# Nanobody mutants against a DUF1579 domain-containing protein

Target, a DUF1579 domain-containing protein: MGDFDFYVGTWNVVNRRLRERLTGSDEWEEFPGVSVAHGFFGGGGNFDEITFPTKGFSGATLRIFDPSTEQWSIYWMNSGRGELEQPPMVGRFVDGVGRFYADDKHEGRPVRCRFIWSEITATTARWEQAFSVDGERTWETNWIMTSTRAAD

Starting nanobody (numbered sequentially, not by an antibody scheme): EVQLVESGGRLVRTGGSLRLSCAASGFTSNINNVGWFRQAPGKEREVVAAITIYSGIYWHADSVKGRFTISRDNAKNTVYLQMNSLKPEDTAVYYCAAYTYYDEYSSEPDYWGQGTQVTVSS

Co-folded model of the target and the binder:
Amino acid sequence: MGDFDFYVGTWNVVNRRLRERLTGSDEWEEFPGVSVAHGFFGGGGNFDEITFPTKGFSGATLRIFDPSTEQWSIYWMNSGRGELEQPPMVGRFVDGVGRFYADDKHEGRPVRCRFIWSEITATTARWEQAFSVDGERTWETNWIMTSTRAAD
Amino acid sequence: EVQLVESGGRLVRTGGSLRLSCAASGFTSNINNVGWFRQAPGKEREVVAAITIYSGIYWHADSVKGRFTISRDNAKNTVYLQMNSLKPEDTAVYYCAAYTYYDEYSSEPDYWGQGTQVTVSS
């Protein structure tokens, strides 16, 4: 509970993203983002919209805490689709690091997806996404967000 | 279809100011973002500023931050680029471009204007 309260507010985001996933490529692109996040349910809920001004899309993320499991469910929405992505990423924070997992597909291929939230301070945060195709034995990080709280 | 028309490019002196306009027409309700790009001779085209039409969230490249300001007037379907403290290295053809297709893996705008020449003399 309250684990995403640090994220409430406005953030300038530097995105680094692999151009091709699961091909062995090491070519990354970099692009800006702006995230605006709000808390609700007294710290049991968190929502943000992230906008990518140099790309043709925005995303939204809903984060809901389940007190009975002490885990968060994280749901992604893409501005170009009329759906809430399922299944959610599920996980928790341990010692200031949040790890979240779901089964997903990439171009029809089953993957395990992992989010990590780390390097969290009053003014910074890091998020990354990785895929595994070998039962979590190895991971390919394919998207990194380095966030800095926007100055007022 | 969307049509984009840039205007306002001209010759100016170093330290001068200029405002570019990008007027959109056609099926403009589907425009998500508009960006200003520039291409100097022998250089790759680069994005210098971008703005979301709905929310007004904007970004400027480091090379122009503090000098250029992107803005919008949705009633006129127009996006502006105010360029202050111009330098000879700002000399380029300036293009506005629009994103209307939503593809998170593509970075290319869907529509491009024809360009307007900005020349900054010493």

All structures and binding effects described here were computed rather than measured.

## E104V and S106Y

The starting nanobody served as the first template. In its CDR3, Glu104 hydrogen-bonded to target Asn78 and, through its backbone, Arg17, and lay against Phe57. Binder Ser106 grazed target Lys55. Carrying E104V and S106Y, the mutant was predicted to bind more weakly than the template. It could not be placed reliably on the target, so no contacts explained the drop.

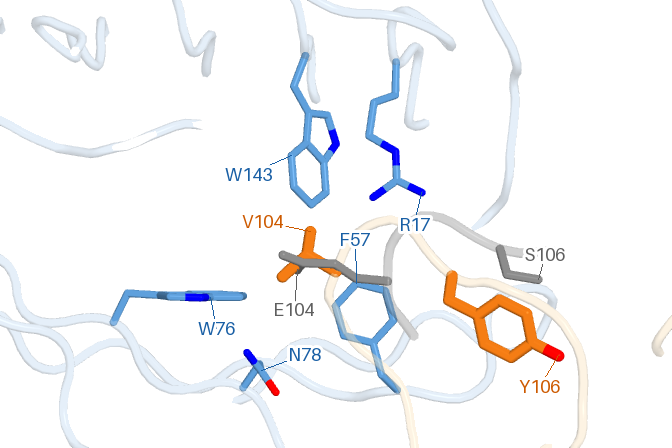
E104V and S106Y, with old side chains in gray, new ones in orange, and target Arg17, Phe57 and Asn78 in blue. Each close-up shows one of several predicted models, with close polar atoms joined by dashes; a bond that most other predictions lack is treated as absent in the text.

## Y102G

CDR3 Tyr102 rested on target Gly56, Phe57, Ser79 and Gly80 and hydrogen-bonded to Ser79. Y102G seemed to help predicted binding, and this mutant became the template. Gly102 only brushed target Gly56, so contacts did not explain the gain. Glycine may have allowed a loop shape that a large side chain strained.

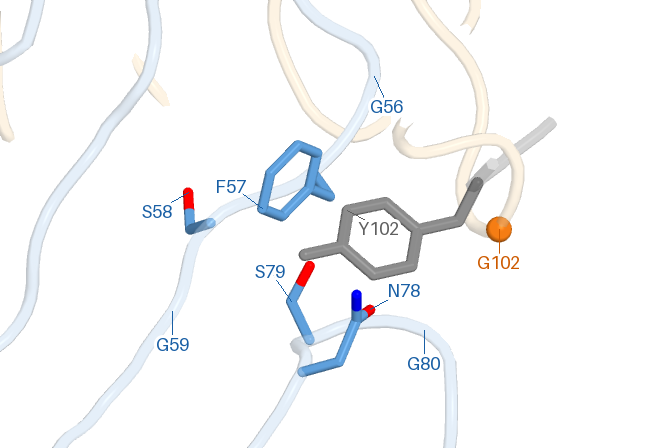
Y102G beside target Gly56, Phe57, Ser79 and Gly80.

## N33S

CDR1 Asn33 hydrogen-bonded to the backbone of target Phe52 and Lys55. The computed binding call for N33S was a gain, and the mutation was kept. Ser33 bonded to the backbone of target Pro53 and Lys55 and sat against Pro53. Binder Asn32 gained a bond to the target backbone, while binder Tyr99 lost one. The shorter polar side chain probably fitted this target loop better.

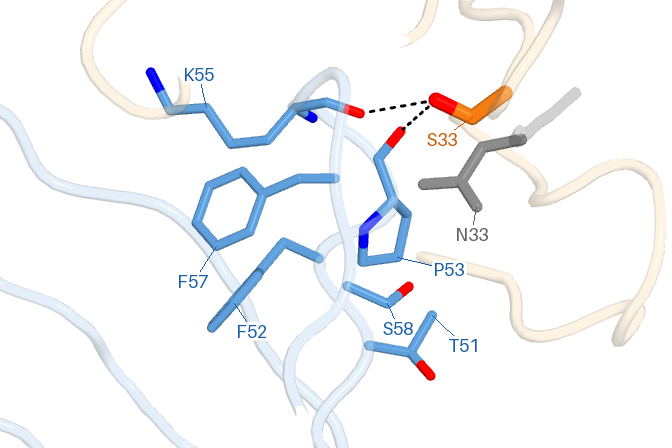
N33S beside target Phe52, Pro53 and Lys55.

## S106G and S107K

In CDR3, the Ser106 backbone bonded to target Lys55, and Ser107 lightly touched target Arg19, Glu29 and Lys55. With S106G and S107K, the binder was expected to hold the target far less firmly. Both new residues merely skimmed Lys55, and the bond from position 106 was gone. A looser backbone or a positive charge near two basic target residues could have been responsible.

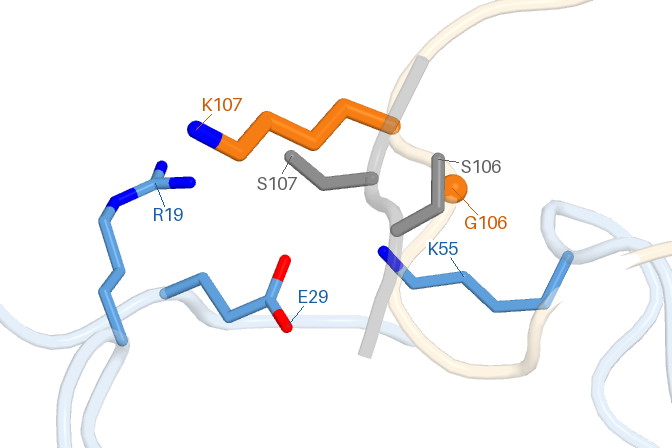
S106G and S107K near target Arg19, Glu29 and Lys55.

## S55F and Y105E

CDR2 Ser55 grazed target Thr51, while CDR3 Tyr105 lay against target Arg17 and Arg21 and hydrogen-bonded to the latter. S55F and Y105E gave a poorer predicted binder than the template. Phe55 found no stable partner, and Glu105 sat close to target Glu107. Charge repulsion and the missing aromatic ring were plausible causes, though the two mutations were not separated.

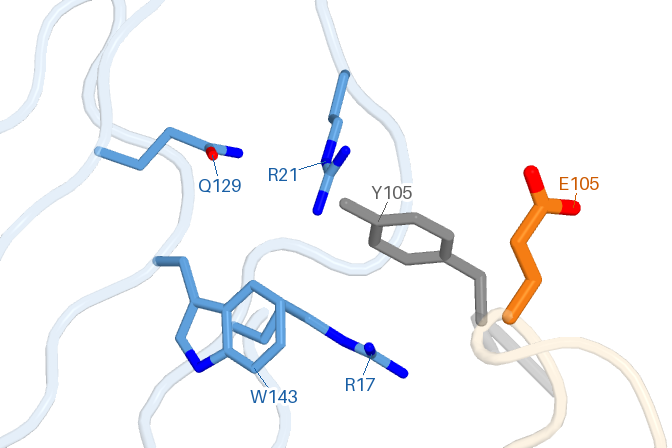
Y105E near target Arg17, Arg21, Gln129 and Trp143.

## N32W

CDR1 Asn32 bonded to the backbone of target Lys55 and contacted Gly56 and Phe57. Carrying N32W, the binder was predicted to be about as strong as the template, which stayed in place. Trp32 covered target Gly56, Phe57 and Ser58, but binder positions 32 and 33 both lost their bonds to Lys55. The added surface may have roughly offset those losses.

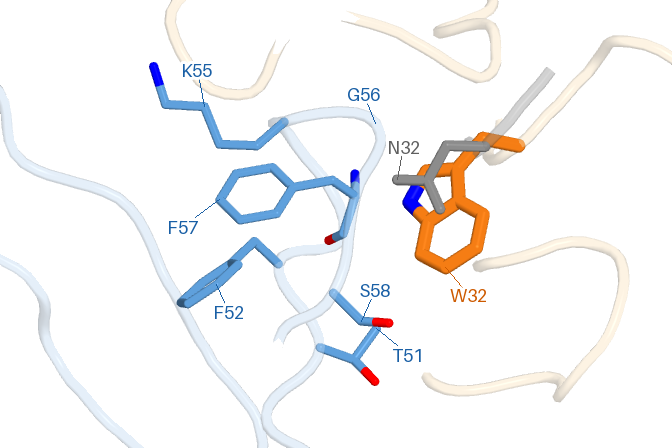
N32W beside target Lys55, Gly56, Phe57 and Ser58.

## W59P

CDR2 Trp59 lay across target Pro32, Pro53 and Thr54. W59P seemed to hurt modelled binding badly, and no trustworthy complex emerged. Proline lacks both the reach to cover this patch and a backbone NH, so it may have removed packing and distorted the end of CDR2.

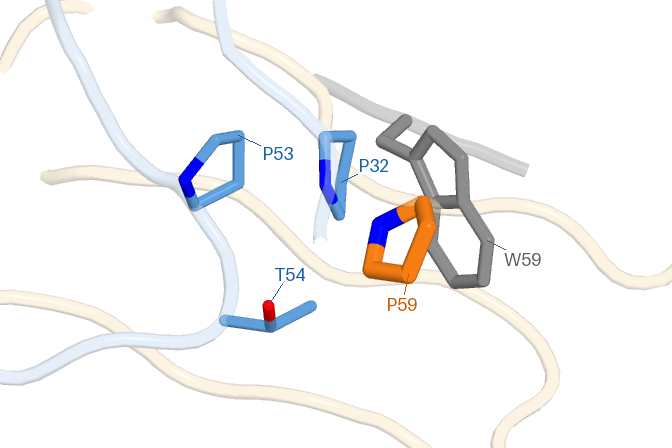
W59P laid onto the template's pose, with target Pro32, Pro53 and Thr54.

## I51L and Y105K

CDR2 Ile51 made marginal contact with target Pro53, and CDR3 Tyr105 engaged target Arg17 and Arg21. The predicted call for I51L with Y105K was a loss. Neither new residue kept a steady hold on the target. Lysine was probably a poor partner for two arginines, although I51L may also have contributed.

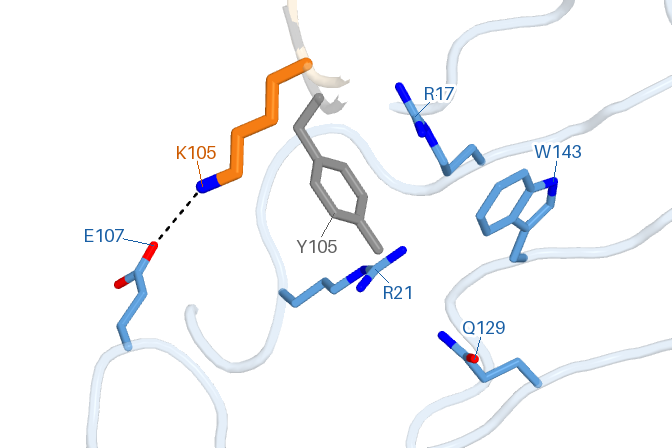
Y105K near target Arg17, Arg21 and Glu107.

## G102K

CDR3 Gly102 just reached target Gly56. With G102K, the modelled binder held the target less firmly. Lys102 only skimmed target Gly56 and Phe57, and binder Ser33 lost its packing against target Pro53. Since tyrosine also ranked below glycine, this position seemed to favor small size or backbone freedom.

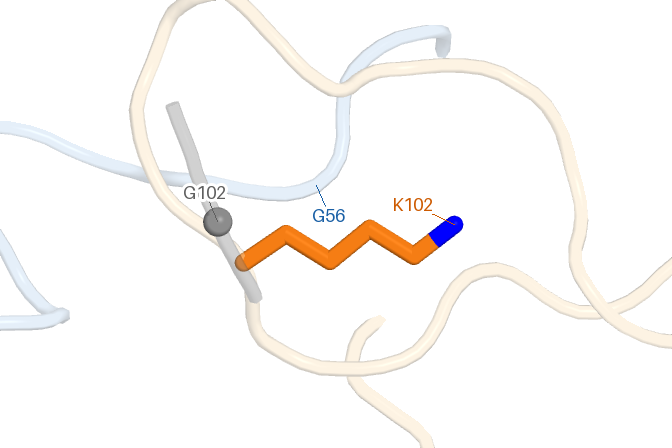
G102K beside target Gly56.

## N32I and S107Y

Binder Asn32 bonded to the target Lys55 backbone and touched Gly56 and Phe57, while binder Ser107 bordered target Arg19, Glu29 and Lys55. N32I and S107Y gave a far poorer predicted binder, with no dependable bound structure. Isoleucine cannot make a side-chain hydrogen bond and tyrosine may have been too bulky, but neither cause was isolated.

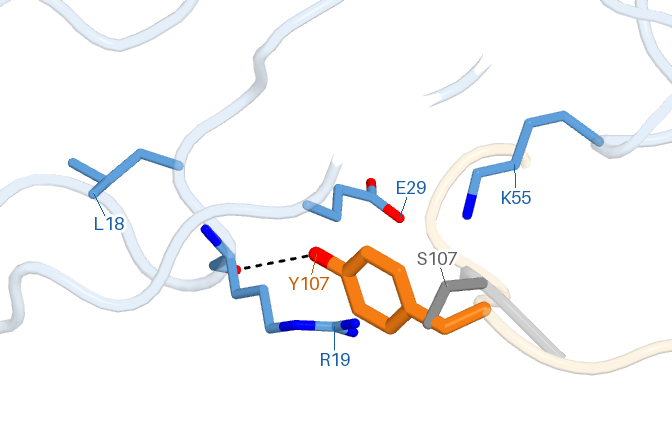
S107Y near target Leu18, Arg19, Glu29 and Lys55.

## S107G

CDR3 Ser107 sat at the edge of target Arg19, Glu29 and Lys55. Carrying S107G alone, the binder was computed to be weaker than the template. Gly107 brushed target Thr54 and Lys55, and binder Ser33 lost its bond to the Lys55 backbone. A small hydroxyl side chain probably suited this charged patch, however light its contacts looked.

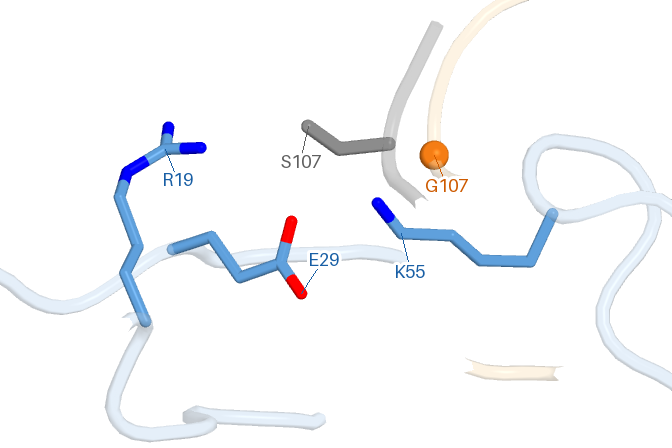
S107G near target Arg19, Glu29 and Lys55.

## E104F

CDR3 Glu104 bonded to target Arg17 and Asn78 and leaned on Phe57. E104F appeared to hurt predicted binding. Phe104 kept the backbone bond to Arg17 and the Phe57 contact, and reached target Trp143, but lost the bond to Asn78. The extra aromatic packing apparently did not repay the loss of that polar contact.

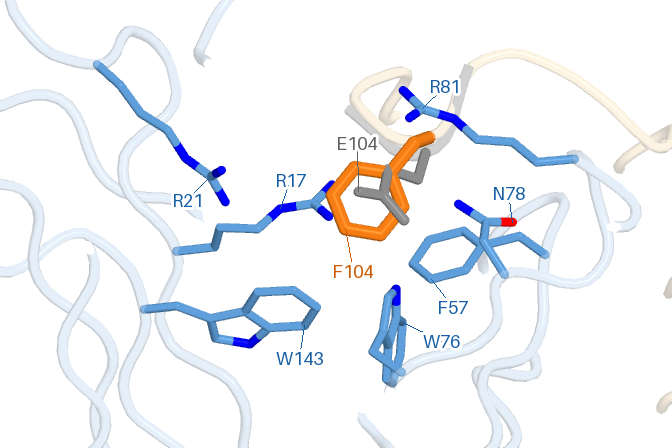
E104F among target Arg17, Phe57, Asn78 and Trp143.

## S55N and W59M

In CDR2, Ser55 scarcely reached target Thr51, and Trp59 covered target Pro32, Pro53 and Thr54. The computed call for S55N with W59M was a large gain, and both entered the template. Asn55 hydrogen-bonded to Thr51, while Met59 kept contact with Pro32 and Thr54. Binder Tyr54 gained bonds to target Glu49 and Ser58, although binder Ser33 lost its bond to target Lys55. CDR2 may have settled into a better position, but neither mutation could be credited alone.

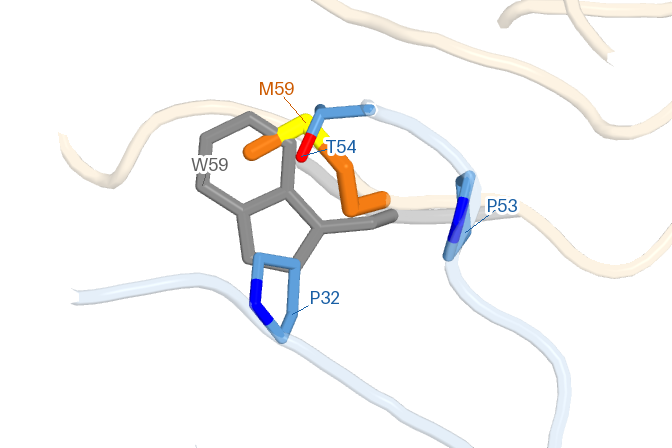
W59M beside target Pro32, Pro53 and Thr54.

## S33K and Y105D

Binder Ser33 touched target Pro53 and bonded to its backbone, and binder Tyr105 touched and bonded to target Arg21. With S33K and Y105D, the binder was predicted to hold the target much less firmly. Lys33 bonded to target Ser58 and the backbone of Phe52, Lys55 and Phe57, but binder Asn32 traded its usual contacts for a bond to target Gly56. Asp105 made no lasting contact. Crowding in CDR1, loss of the tyrosine, or both may have outweighed the new bonds.

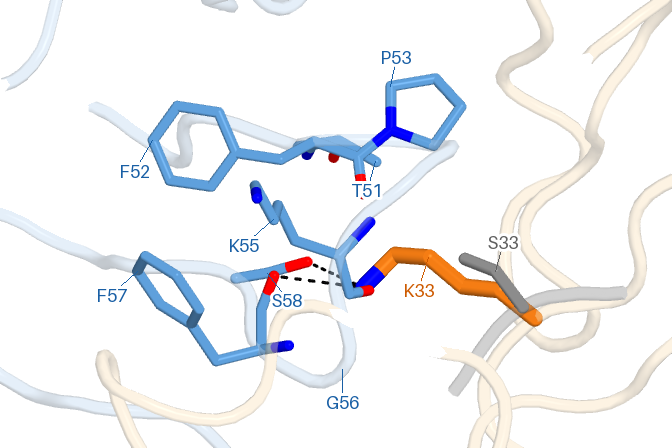
S33K beside target Phe52, Pro53, Lys55, Phe57 and Ser58.

## Y54N

CDR2 Tyr54 lay against target Glu49 and Ser58 and hydrogen-bonded to both. Y54N yielded a far poorer modelled binder than the template. Asn54 had no consistent contact, although a salt bridge appeared between binder Glu104 and target Arg81. Asparagine was probably too short to reach the tyrosine's partners.

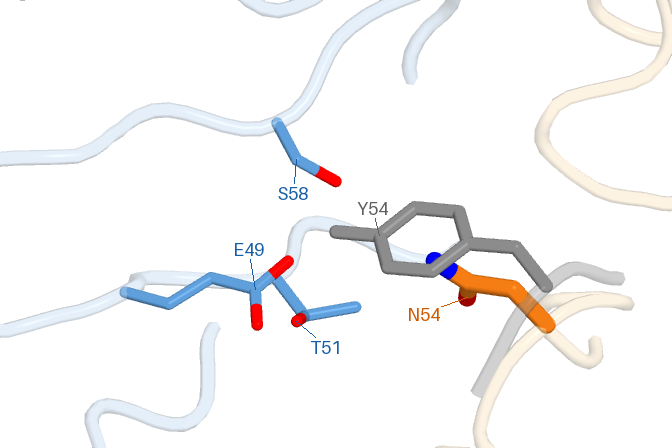
Y54N near target Glu49, Thr51 and Ser58.

## T52F

CDR2 Thr52 rested against target Thr51. Carrying T52F, the binder was expected to be far weaker than the template. The ring kept that contact and extended to target Gly56 and Phe57. However, binder Asn32 lost its hold on target Lys55 and Phe57, and binder Tyr54 lost packing against target Glu49. The bulk likely displaced useful neighbors.

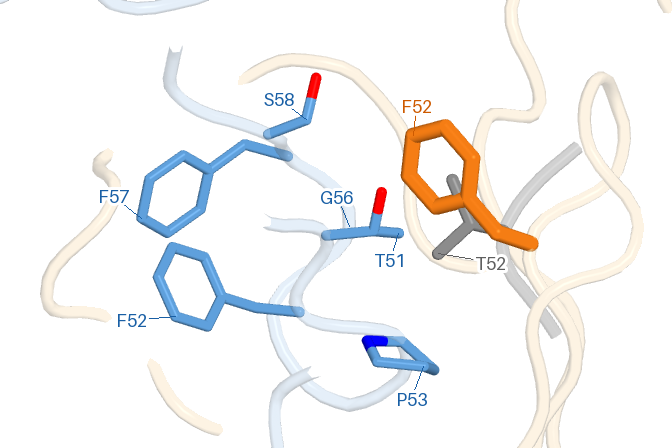
T52F beside target Thr51, Gly56 and Phe57.

## Y99L

CDR3 Tyr99 lay along target Thr54 and Lys55. Y99L seemed to hurt computed binding severely. Leu99 touched the same residues, and binder Ser107 lost a hydrogen bond to target Arg19 while other contacts formed elsewhere. These changes did not clearly explain so large a drop. The ring may have supported the shape of CDR3.

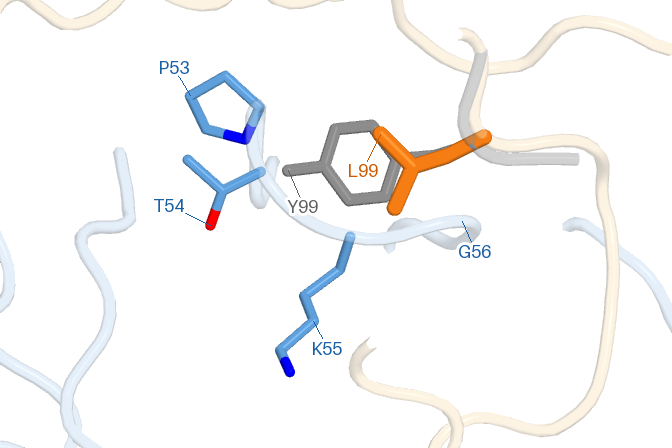
Y99L beside target Thr54, Lys55 and Gly56.

## I51F

CDR2 Ile51 only grazed target Pro53. The predicted call for I51F was a large loss. Phe51 grazed the same residue, so the interface offered no explanation. The larger ring may have disturbed packing within the nanobody.

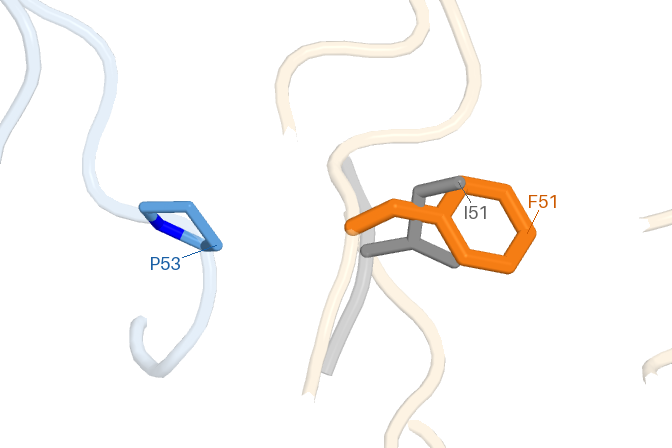
I51F near target Pro53.

## The final design

The best design carried N33S, S55N, W59M and Y102G. It was predicted to bind far better than the start, with a confidently modelled interface.

Final sequence: EVQLVESGGRLVRTGGSLRLSCAASGFTSNINSVGWFRQAPGKEREVVAAITIYNGIYMHADSVKGRFTISRDNAKNTVYLQMNSLKPEDTAVYYCAAYTYGDEYSSEPDYWGQGTQVTVSS

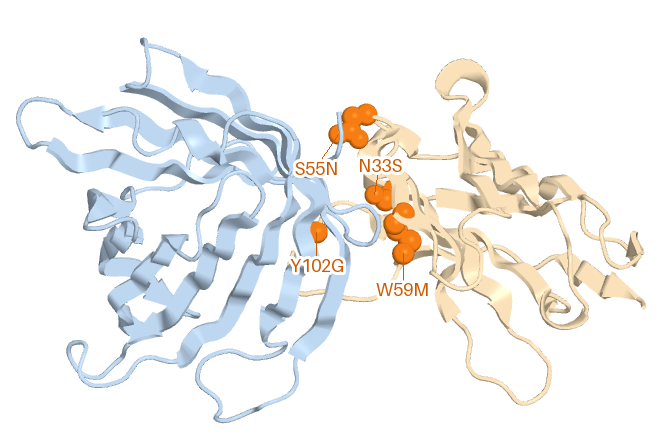
The final complex, with the target in pale blue, the binder in pale orange and the side chains that differ from the start as orange spheres.

## What the target wants from a binder

The predictions favored a binder that surrounded the target loop from Phe52 to Ser58. In the binder, Asn32 and a small polar Ser33 bonded to that loop's backbone, and an aromatic Tyr99 lay along it. Tryptophan was tolerated at position 32. CDR2 did best with a compact Thr52, with Tyr54 reaching target Glu49 and Ser58, and with Asn55 and Met59 as a pair. CDR3 did best with glycine at 102, Glu104 bonded to target Asn78, Tyr105 against target Arg21, and serines at 106 and 107 beside target Arg19, Glu29 and Lys55.

The predictions disfavored phenylalanine at binder positions 51, 52 and 104, large side chains at 102, and the smaller replacements tried for Tyr54, Tyr99 and Ser107. Proline at 59 also fared badly. Charges at 105 and bulk at 107 looked unfavorable, though they were tried only in double mutants. Extra contacts alone were a poor guide to predicted binding, especially when neighboring residues lost theirs.